The surface that the binder covered was largely helical, with leucine, isoleucine and phenylalanine side chains bordered by polar and charged groups. It belonged to a two-component system response regulator from Nitrospinota, and the binder was a two-helix miniprotein of 66 residues.

Target sequence: MTIIDKVSGTRGKILVIDDEEDVREVLRLHLESAKYTVLEASDGQEALKMMESGSNLLQVGLIICDIRMPKVNGIEAIDFLKQHAPSIPIIVITGYPDSELAVSLLKKGVRDYMVKPVEKEKLLAKVKEILAAPQDFQYA

Starting binder: GAREEYERRRRESRRLKRMVMKLIAEIKRAGGATPEQERRLERLIKMWRIAWRRLWIAWRRFKASQ

The two are predicted to dock like this:
């Protein structure tokens, strides 16, 4: 598989960011059941390192992120991604639906907000909707 | 200072991204890539990944200085 083959296809990779391994595993299994390729990171620093790997800057089409703990660089990473990769939609997921910080990030342009545990069918419907929409790489 | 370094890294990253996207568009119009174009694309993406990392580092330093 050449690099052209990797970048000519759809942006079908999904990056899941969550410090709880059990949550990441459930999300991964749901997404893989629908044939999506899933990348995993436990915090914002690892997420940005994952974006640097291979052709992921061209192939990641959705980020699913839990942002409950600022000291794991989640908030900084989301802010950076919104400023420097604004064409990649972000869904915020949280176990604490009344979090003012999560709502603030929604107002800053993240695509959606979901409460853990995320129902499989609800997750897959949202992902399908988001990945079917055109994405524009030309402006950053 | 930190602001100037961040702005430099931002410009570099945006330039490399544009070069990558332009080459991809050229390859798609032609219906394929020559081996030389493939090597150039791989090199440009590697450079862009490095610029992206440098941008992240510079951005954090700039934000910490605010």
């Amino acid at each position: 598989m050449t690099i052209i083959d990797k970048v000519s296809g759809t942006r079908g990779k999904i990056l899941v960011i969550d410090d709880e391994e059990d949550v990441r595993e459930v999300l991964r299994l749901h997404l893989e059941s629908a044939k999506y390729t899933v990348l995993e990171a436990s915090d914002g620093q690892e997420a940005l390192k994952m974006m640097e790997s291979g052709s992921n800057l061209l192939q990641v089409g959705l980020i699913i992120c839990d942002i409950r703990m600022p000291k794991v660089n989640g908030i900084e990473a989301i802010d950076f991604l919104k400023q420097h990769a604004p064409s990649i939609p972000i869904i915020v997921i949280t176990g604490y639906p009344d979090s003012e910080l999560a709502v603030s990030l929604l107002k800053k342009g993240v695509r959606d907000y979901m409460v853990k545990p995320v129902e499989k069918e609800k997750l897959l419907a949202k992902v399908k909707e988001i990945l079917a929409a055109p994405q524009d790489f030309q402006y950053a | 200072g930190a602001r100037e370094e961040y702005e430099r890294r931002r410009r570099e990253s945006r330039r490399l991204k544009r070069m990558v996207m332009k080459l991809i568009a050229e390859i798609k119009r032609a219906g394929g890539a020559t081996p030389e174009q493939e090597r150039r694309l791989e090199r440009l993406i590697k450079m862009w990944r490095i610029a992206w990392r440098r941008l992240w580092i510079a951005w954090r330093r700039f934000k910490a200085s605010q």

All structures and binding outcomes here were computed, and none was measured. At the start, the binder's second helix laid Trp48, Trp52, Leu55, Trp56 and Trp59 across a patch that included target Leu57, Leu58, Phe80 and His84. Each mutant was one edit to the current lead, the best binder so far.

R14V, in the first helix, left predicted binding about the same. Binder Arg14 had hydrogen-bonded to the backbone of target Ala140, whereas valine only grazed target Tyr139. That bond to the chain's end appeared dispensable, and the starting design stayed in place.

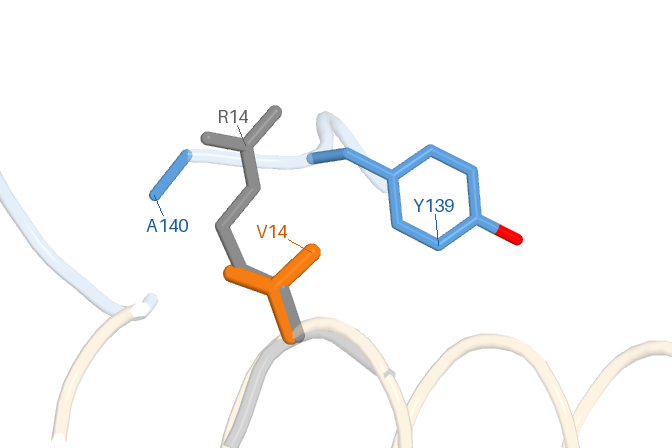
R14V beside target Tyr139 and Ala140, with the old side chain in gray, the new one in orange and target residues in blue. Dashes in these pictures mark polar contacts in a single prediction; the text goes by what most predictions agree on, which may be fewer bonds.

K63Q, near the end of the second helix, came out level in the prediction. The lysine had only brushed target Gln83, and glutamine found no steady partner, so there was probably little to lose.

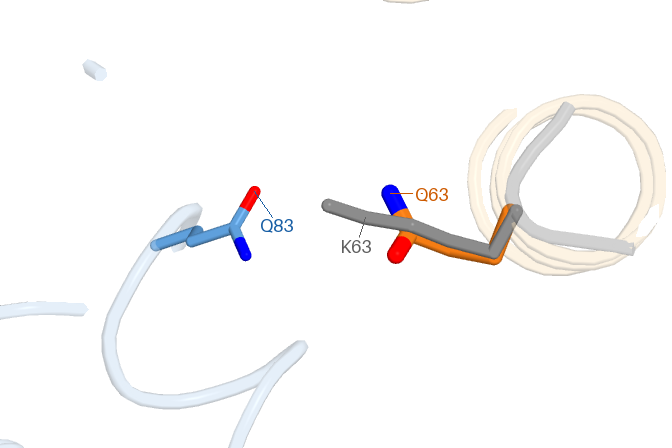
K63Q beside target Gln83.

E42H, early in the second helix, also ranked about the same. Histidine met target Ile3 more lightly than glutamate had, and binder Lys17 left target Phe137, with no evident cost.

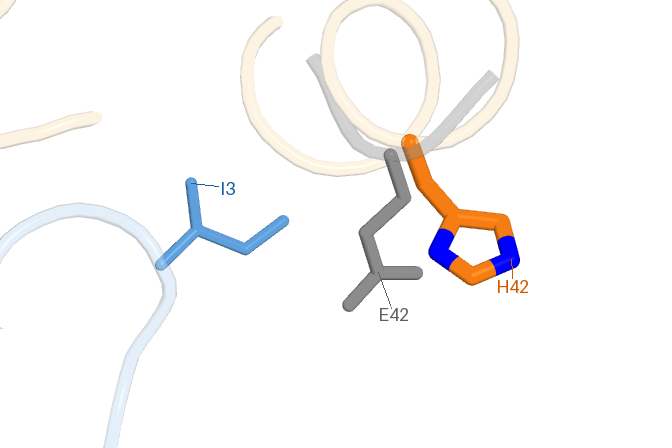
E42H beside target Ile3.

R49G, in the middle of the second helix, was predicted to boost binding. Arginine had lain against target Glu52 and Gly54 and hydrogen-bonded to the Glu52 backbone. Glycine merely skimmed target Glu52 and Leu57, while binder Tyr6 gained a hydrogen bond to target Gln83. Glycine usually destabilizes a helix, so the gain suggested that a long side chain had kept the surfaces from settling together. This mutant became the current lead.

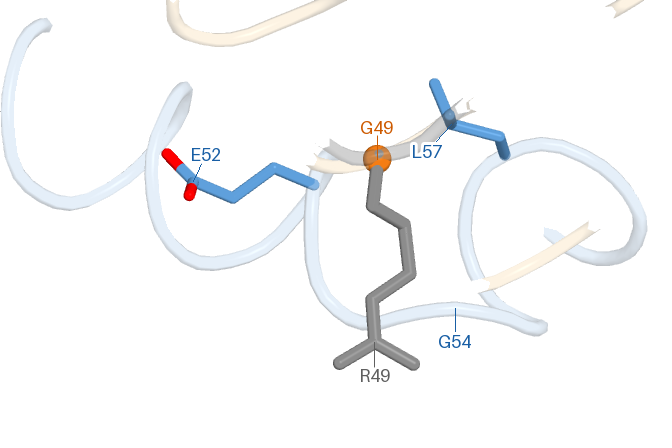
R49G with target Glu52, Gly54 and Leu57.

W59F, late in the second helix, made no clear difference to predicted binding. Tryptophan had touched target Glu76, Asp79, Phe80 and His84 and hydrogen-bonded to Gln83. Phenylalanine kept only Phe80, which hinted that this aromatic contact was the useful one. The current lead retained tryptophan.

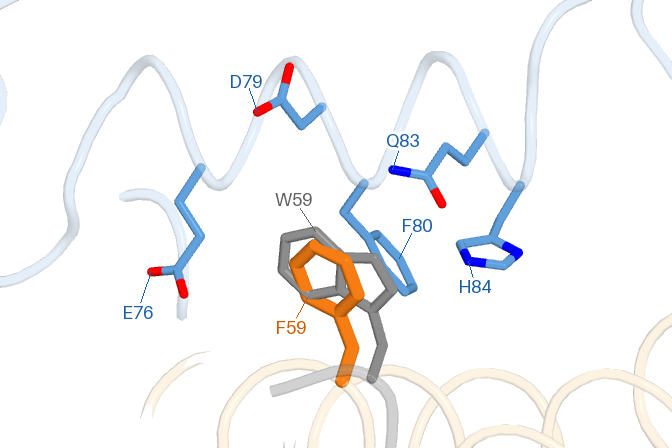
W59F with target Glu76, Asp79, Phe80, Gln83 and His84.

W52M, at the center of the interface, was predicted to bind far worse. Methionine still reached target Leu57, Phe80 and His84 but gave up the tryptophan's contacts with Met51, Glu52, Leu81 and Ala85. The bond from binder Tyr6 to target Gln83 also disappeared. A slender, flexible chain probably could not fill this broad, mostly nonpolar site.

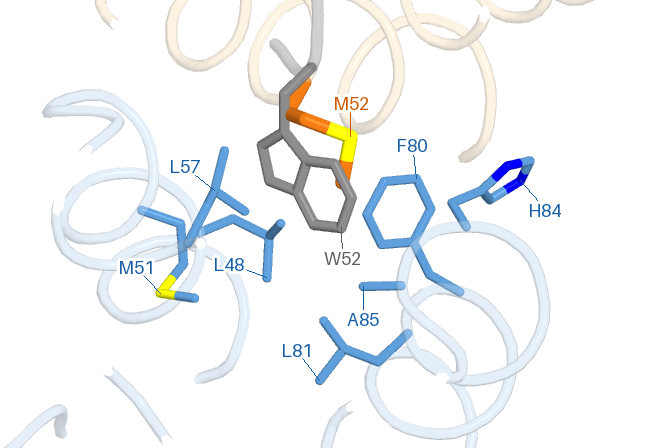
W52M among target Leu48, Met51, Leu57, Phe80, Leu81, His84 and Ala85.

R53Y, at the next position, came out far ahead in the prediction. Arginine had formed a salt bridge with target Glu52, whereas tyrosine rested against target Leu48, Lys49 and Glu52. Binder Ile45 and Lys46 gained contacts with target Ser55 and Ser53, respectively, and a backbone-to-backbone hydrogen bond joined binder Ile50 to target Glu52. A ring lying across the carbon portions of these side chains seemed to seat the helix better than the ion pair had. The edit joined R49G in the current lead.

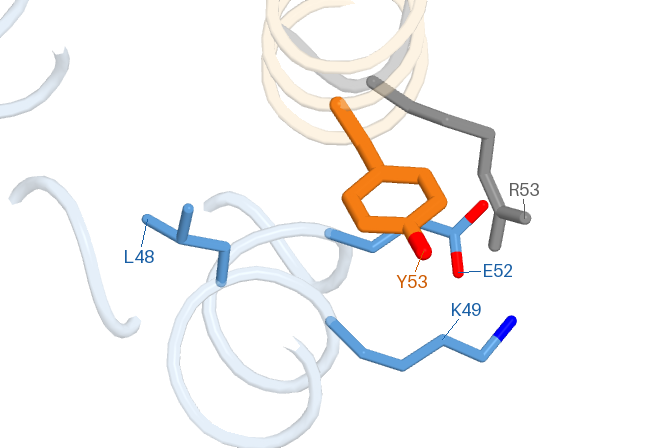
R53Y with target Leu48, Lys49 and Glu52.

W59F, made again on this new background, ranked better. Phenylalanine held target Glu76 and Phe80 while dropping the contact with Asp79 and the hydrogen bond to Gln83. Only R53Y separated this mutant from the earlier neutral one, so the tyrosine may have shifted the helix in a way that suited the smaller ring. The edit was carried forward.

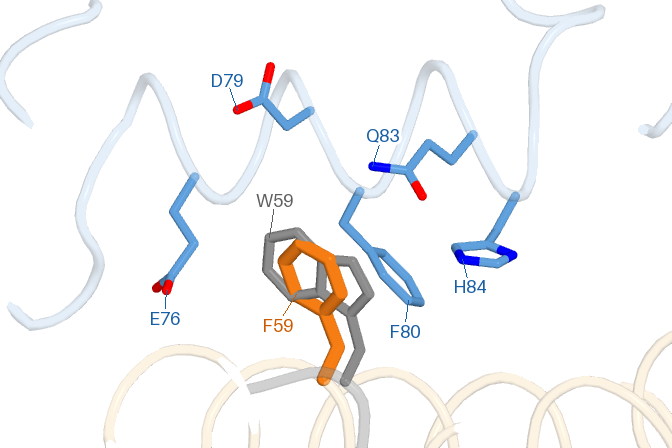
W59F in the Tyr53 binder, with target Glu76, Asp79, Phe80, Gln83 and His84.

G49K made the design far less likely to bind, by the model. Glycine had lightly touched target Met51 through Gly54, as well as Leu57. Lysine pressed against target Glu52 and hydrogen-bonded to the Gly54 backbone, but binder Ile50 lost its packing and backbone bond with target Glu52, and binder Ile45 lost target Gly54. Like arginine before it, lysine apparently made its own bond at the expense of a close fit.

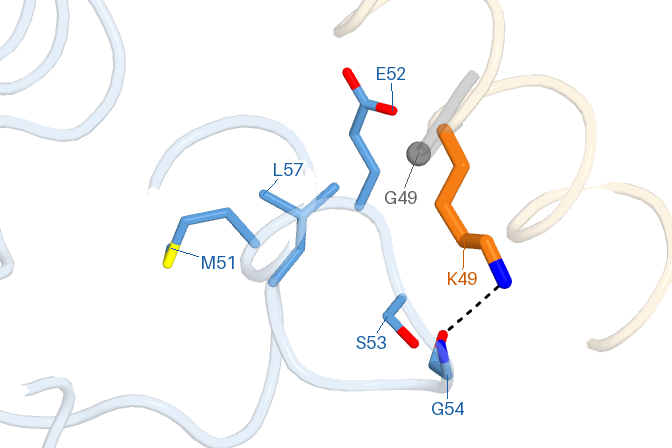
G49K with target Met51, Glu52, Ser53, Gly54 and Leu57.

W52F ranked level with the current lead and was not adopted. Phenylalanine preserved the contacts with target Leu48, Met51, Leu57, Phe80, Leu81 and His84 and added Ala85, though it lacked tryptophan's hydrogen bond to the His84 backbone. Binder Tyr53 and Trp56 gained bonds to target Gln45. Set beside the methionine result, this suggested that the site chiefly needed an aromatic ring.

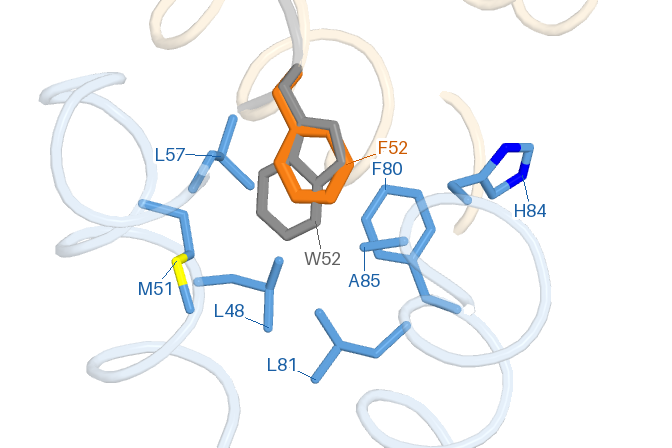
W52F among target Leu48, Met51, Leu57, Phe80, Leu81, His84 and Ala85.

K46S, in the second helix, was predicted to bind about as well. Lysine had leaned on target Ser53, while serine made only glancing contact with it and Glu52. Neither length nor positive charge seemed essential here.

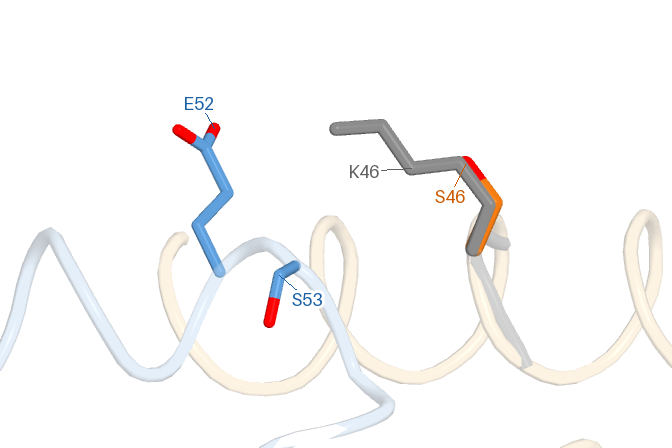
K46S beside target Glu52 and Ser53.

L55F was predicted to diminish binding greatly. Both side chains met target Phe80 and His84, and the losses lay in the binder's first helix: Tyr6 and Arg10 no longer rested against target His84, and Tyr6 lost its bond to target Gln83. The rigid ring may have crowded these neighbors away.

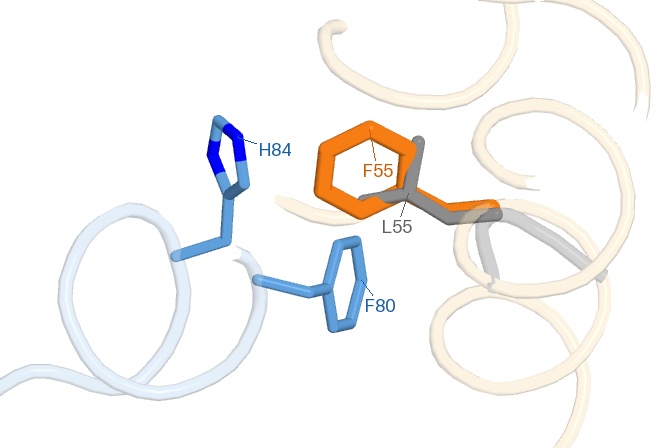
L55F with target Phe80 and His84.

E42R came out even in the prediction. Arginine engaged target Ile3 more fully than glutamate had, while binder Met21 parted from target Phe137. With glutamate, histidine and arginine all tolerated, the position showed no apparent charge preference.

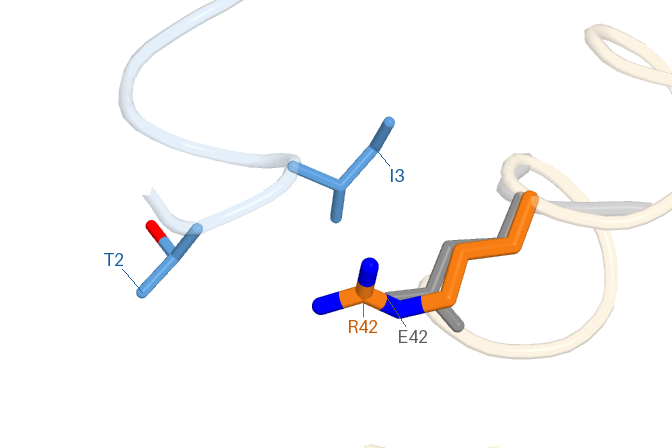
E42R beside target Thr2 and Ile3.

I27L, in the first helix, left the design about as likely to bind, by the model. Either isomer lay against target Ile4, so the position of the branch seemed unimportant.

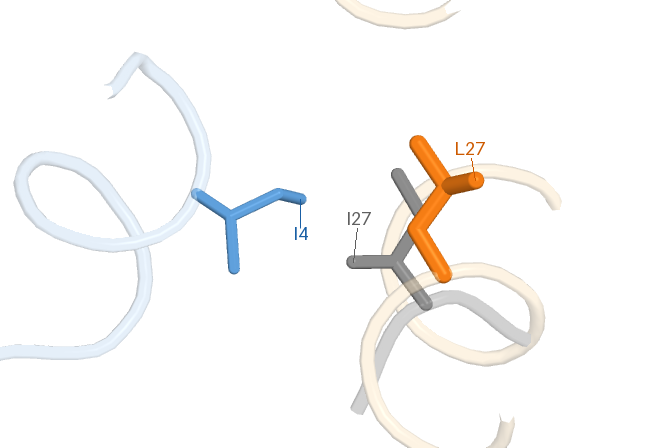
I27L beside target Ile4.

R14L did not appreciably change the ranking. In the current lead, binder Arg14 no longer had a lasting partner on the target, and leucine found none either.

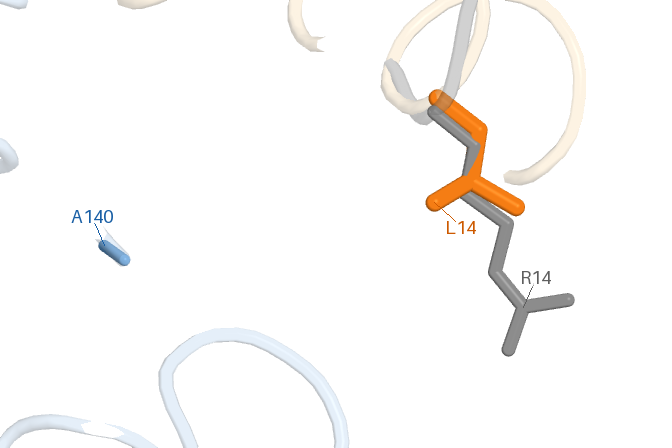
R14L shown with target Ala140.

I24F, also in the first helix, was predicted neither to boost nor to diminish binding. The ring kept isoleucine's contact with target Val7 and extended to Ser8. Other contacts shifted, including the loss of that between binder Leu41 and target Ile3, and the added bulk brought no net gain.

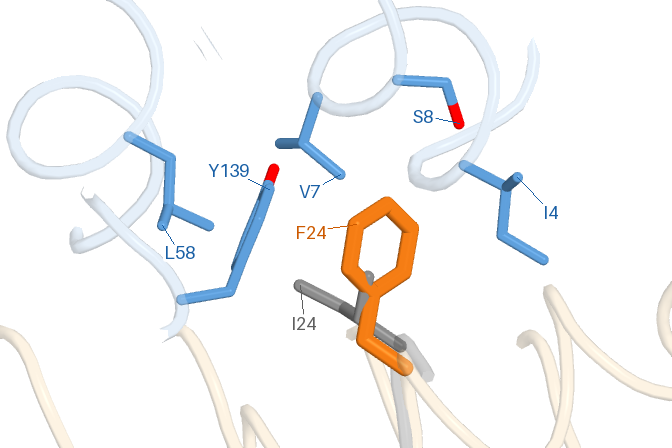
I24F with target Ile4, Val7, Ser8, Leu58 and Tyr139.

K46R ranked alongside the current lead. Arginine kept the charge but, like serine, traded lysine's contact with target Ser53 for a faint touch on Glu52 and Ser53. That contact again looked expendable.

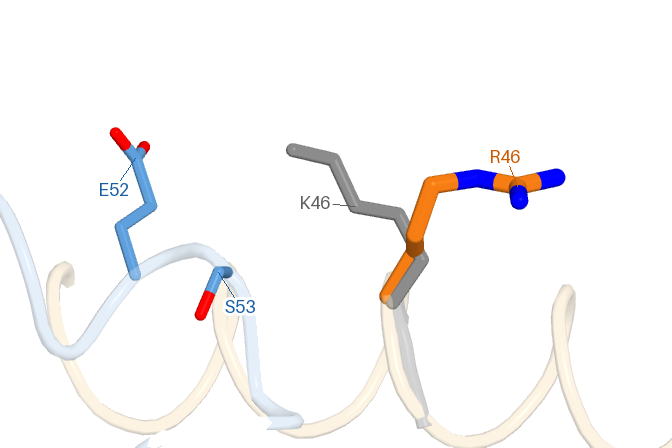
K46R beside target Glu52 and Ser53.

L55M left predicted binding essentially unchanged. Methionine met target Phe80 and His84 as leucine had. Binder Tyr6 lost its packing against target His84 but kept its bond to Gln83, and binder Arg10 stayed in contact. A flexible chain seemed to fit where phenylalanine had not.

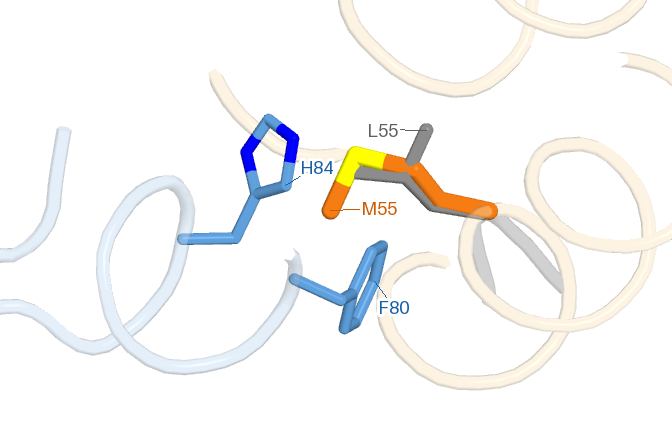
L55M with target Phe80 and His84.

The best design overall combined R49G, R53Y and W59F. It ranked far better than the start, and its interface was predicted with confidence.

Final binder: GAREEYERRRRESRRLKRMVMKLIAEIKRAGGATPEQERRLERLIKMWGIAWYRLWIAFRRFKASQ

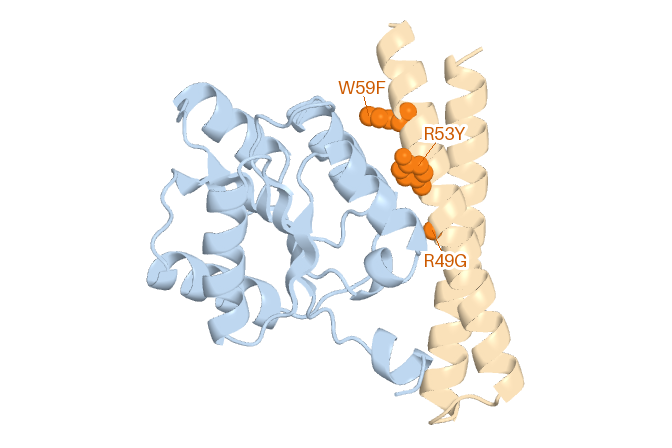
The final complex, with the target in pale blue, the binder in pale orange and the side chains changed from the start as orange spheres.

The predictions favored a binder whose second helix lay close to target Glu52 through Gly54 and presented aromatic rings to the surface around target Leu48 and Phe80. On the binder, this meant glycine at 49, tryptophan or phenylalanine at 52, tyrosine at 53, leucine or methionine at 55 and, once Tyr53 was present, phenylalanine at 59. Binder Tyr6, Ile45, Trp48, Ile50 and Trp56 also carried the modelled interface, but they were never varied, so their preferences remained unknown. The edits at binder positions 14, 24, 27, 42, 46 and 63 made little difference. What the predictions disfavored was a long basic side chain at 49, methionine in place of the ring at 52, and a bulky ring at 55.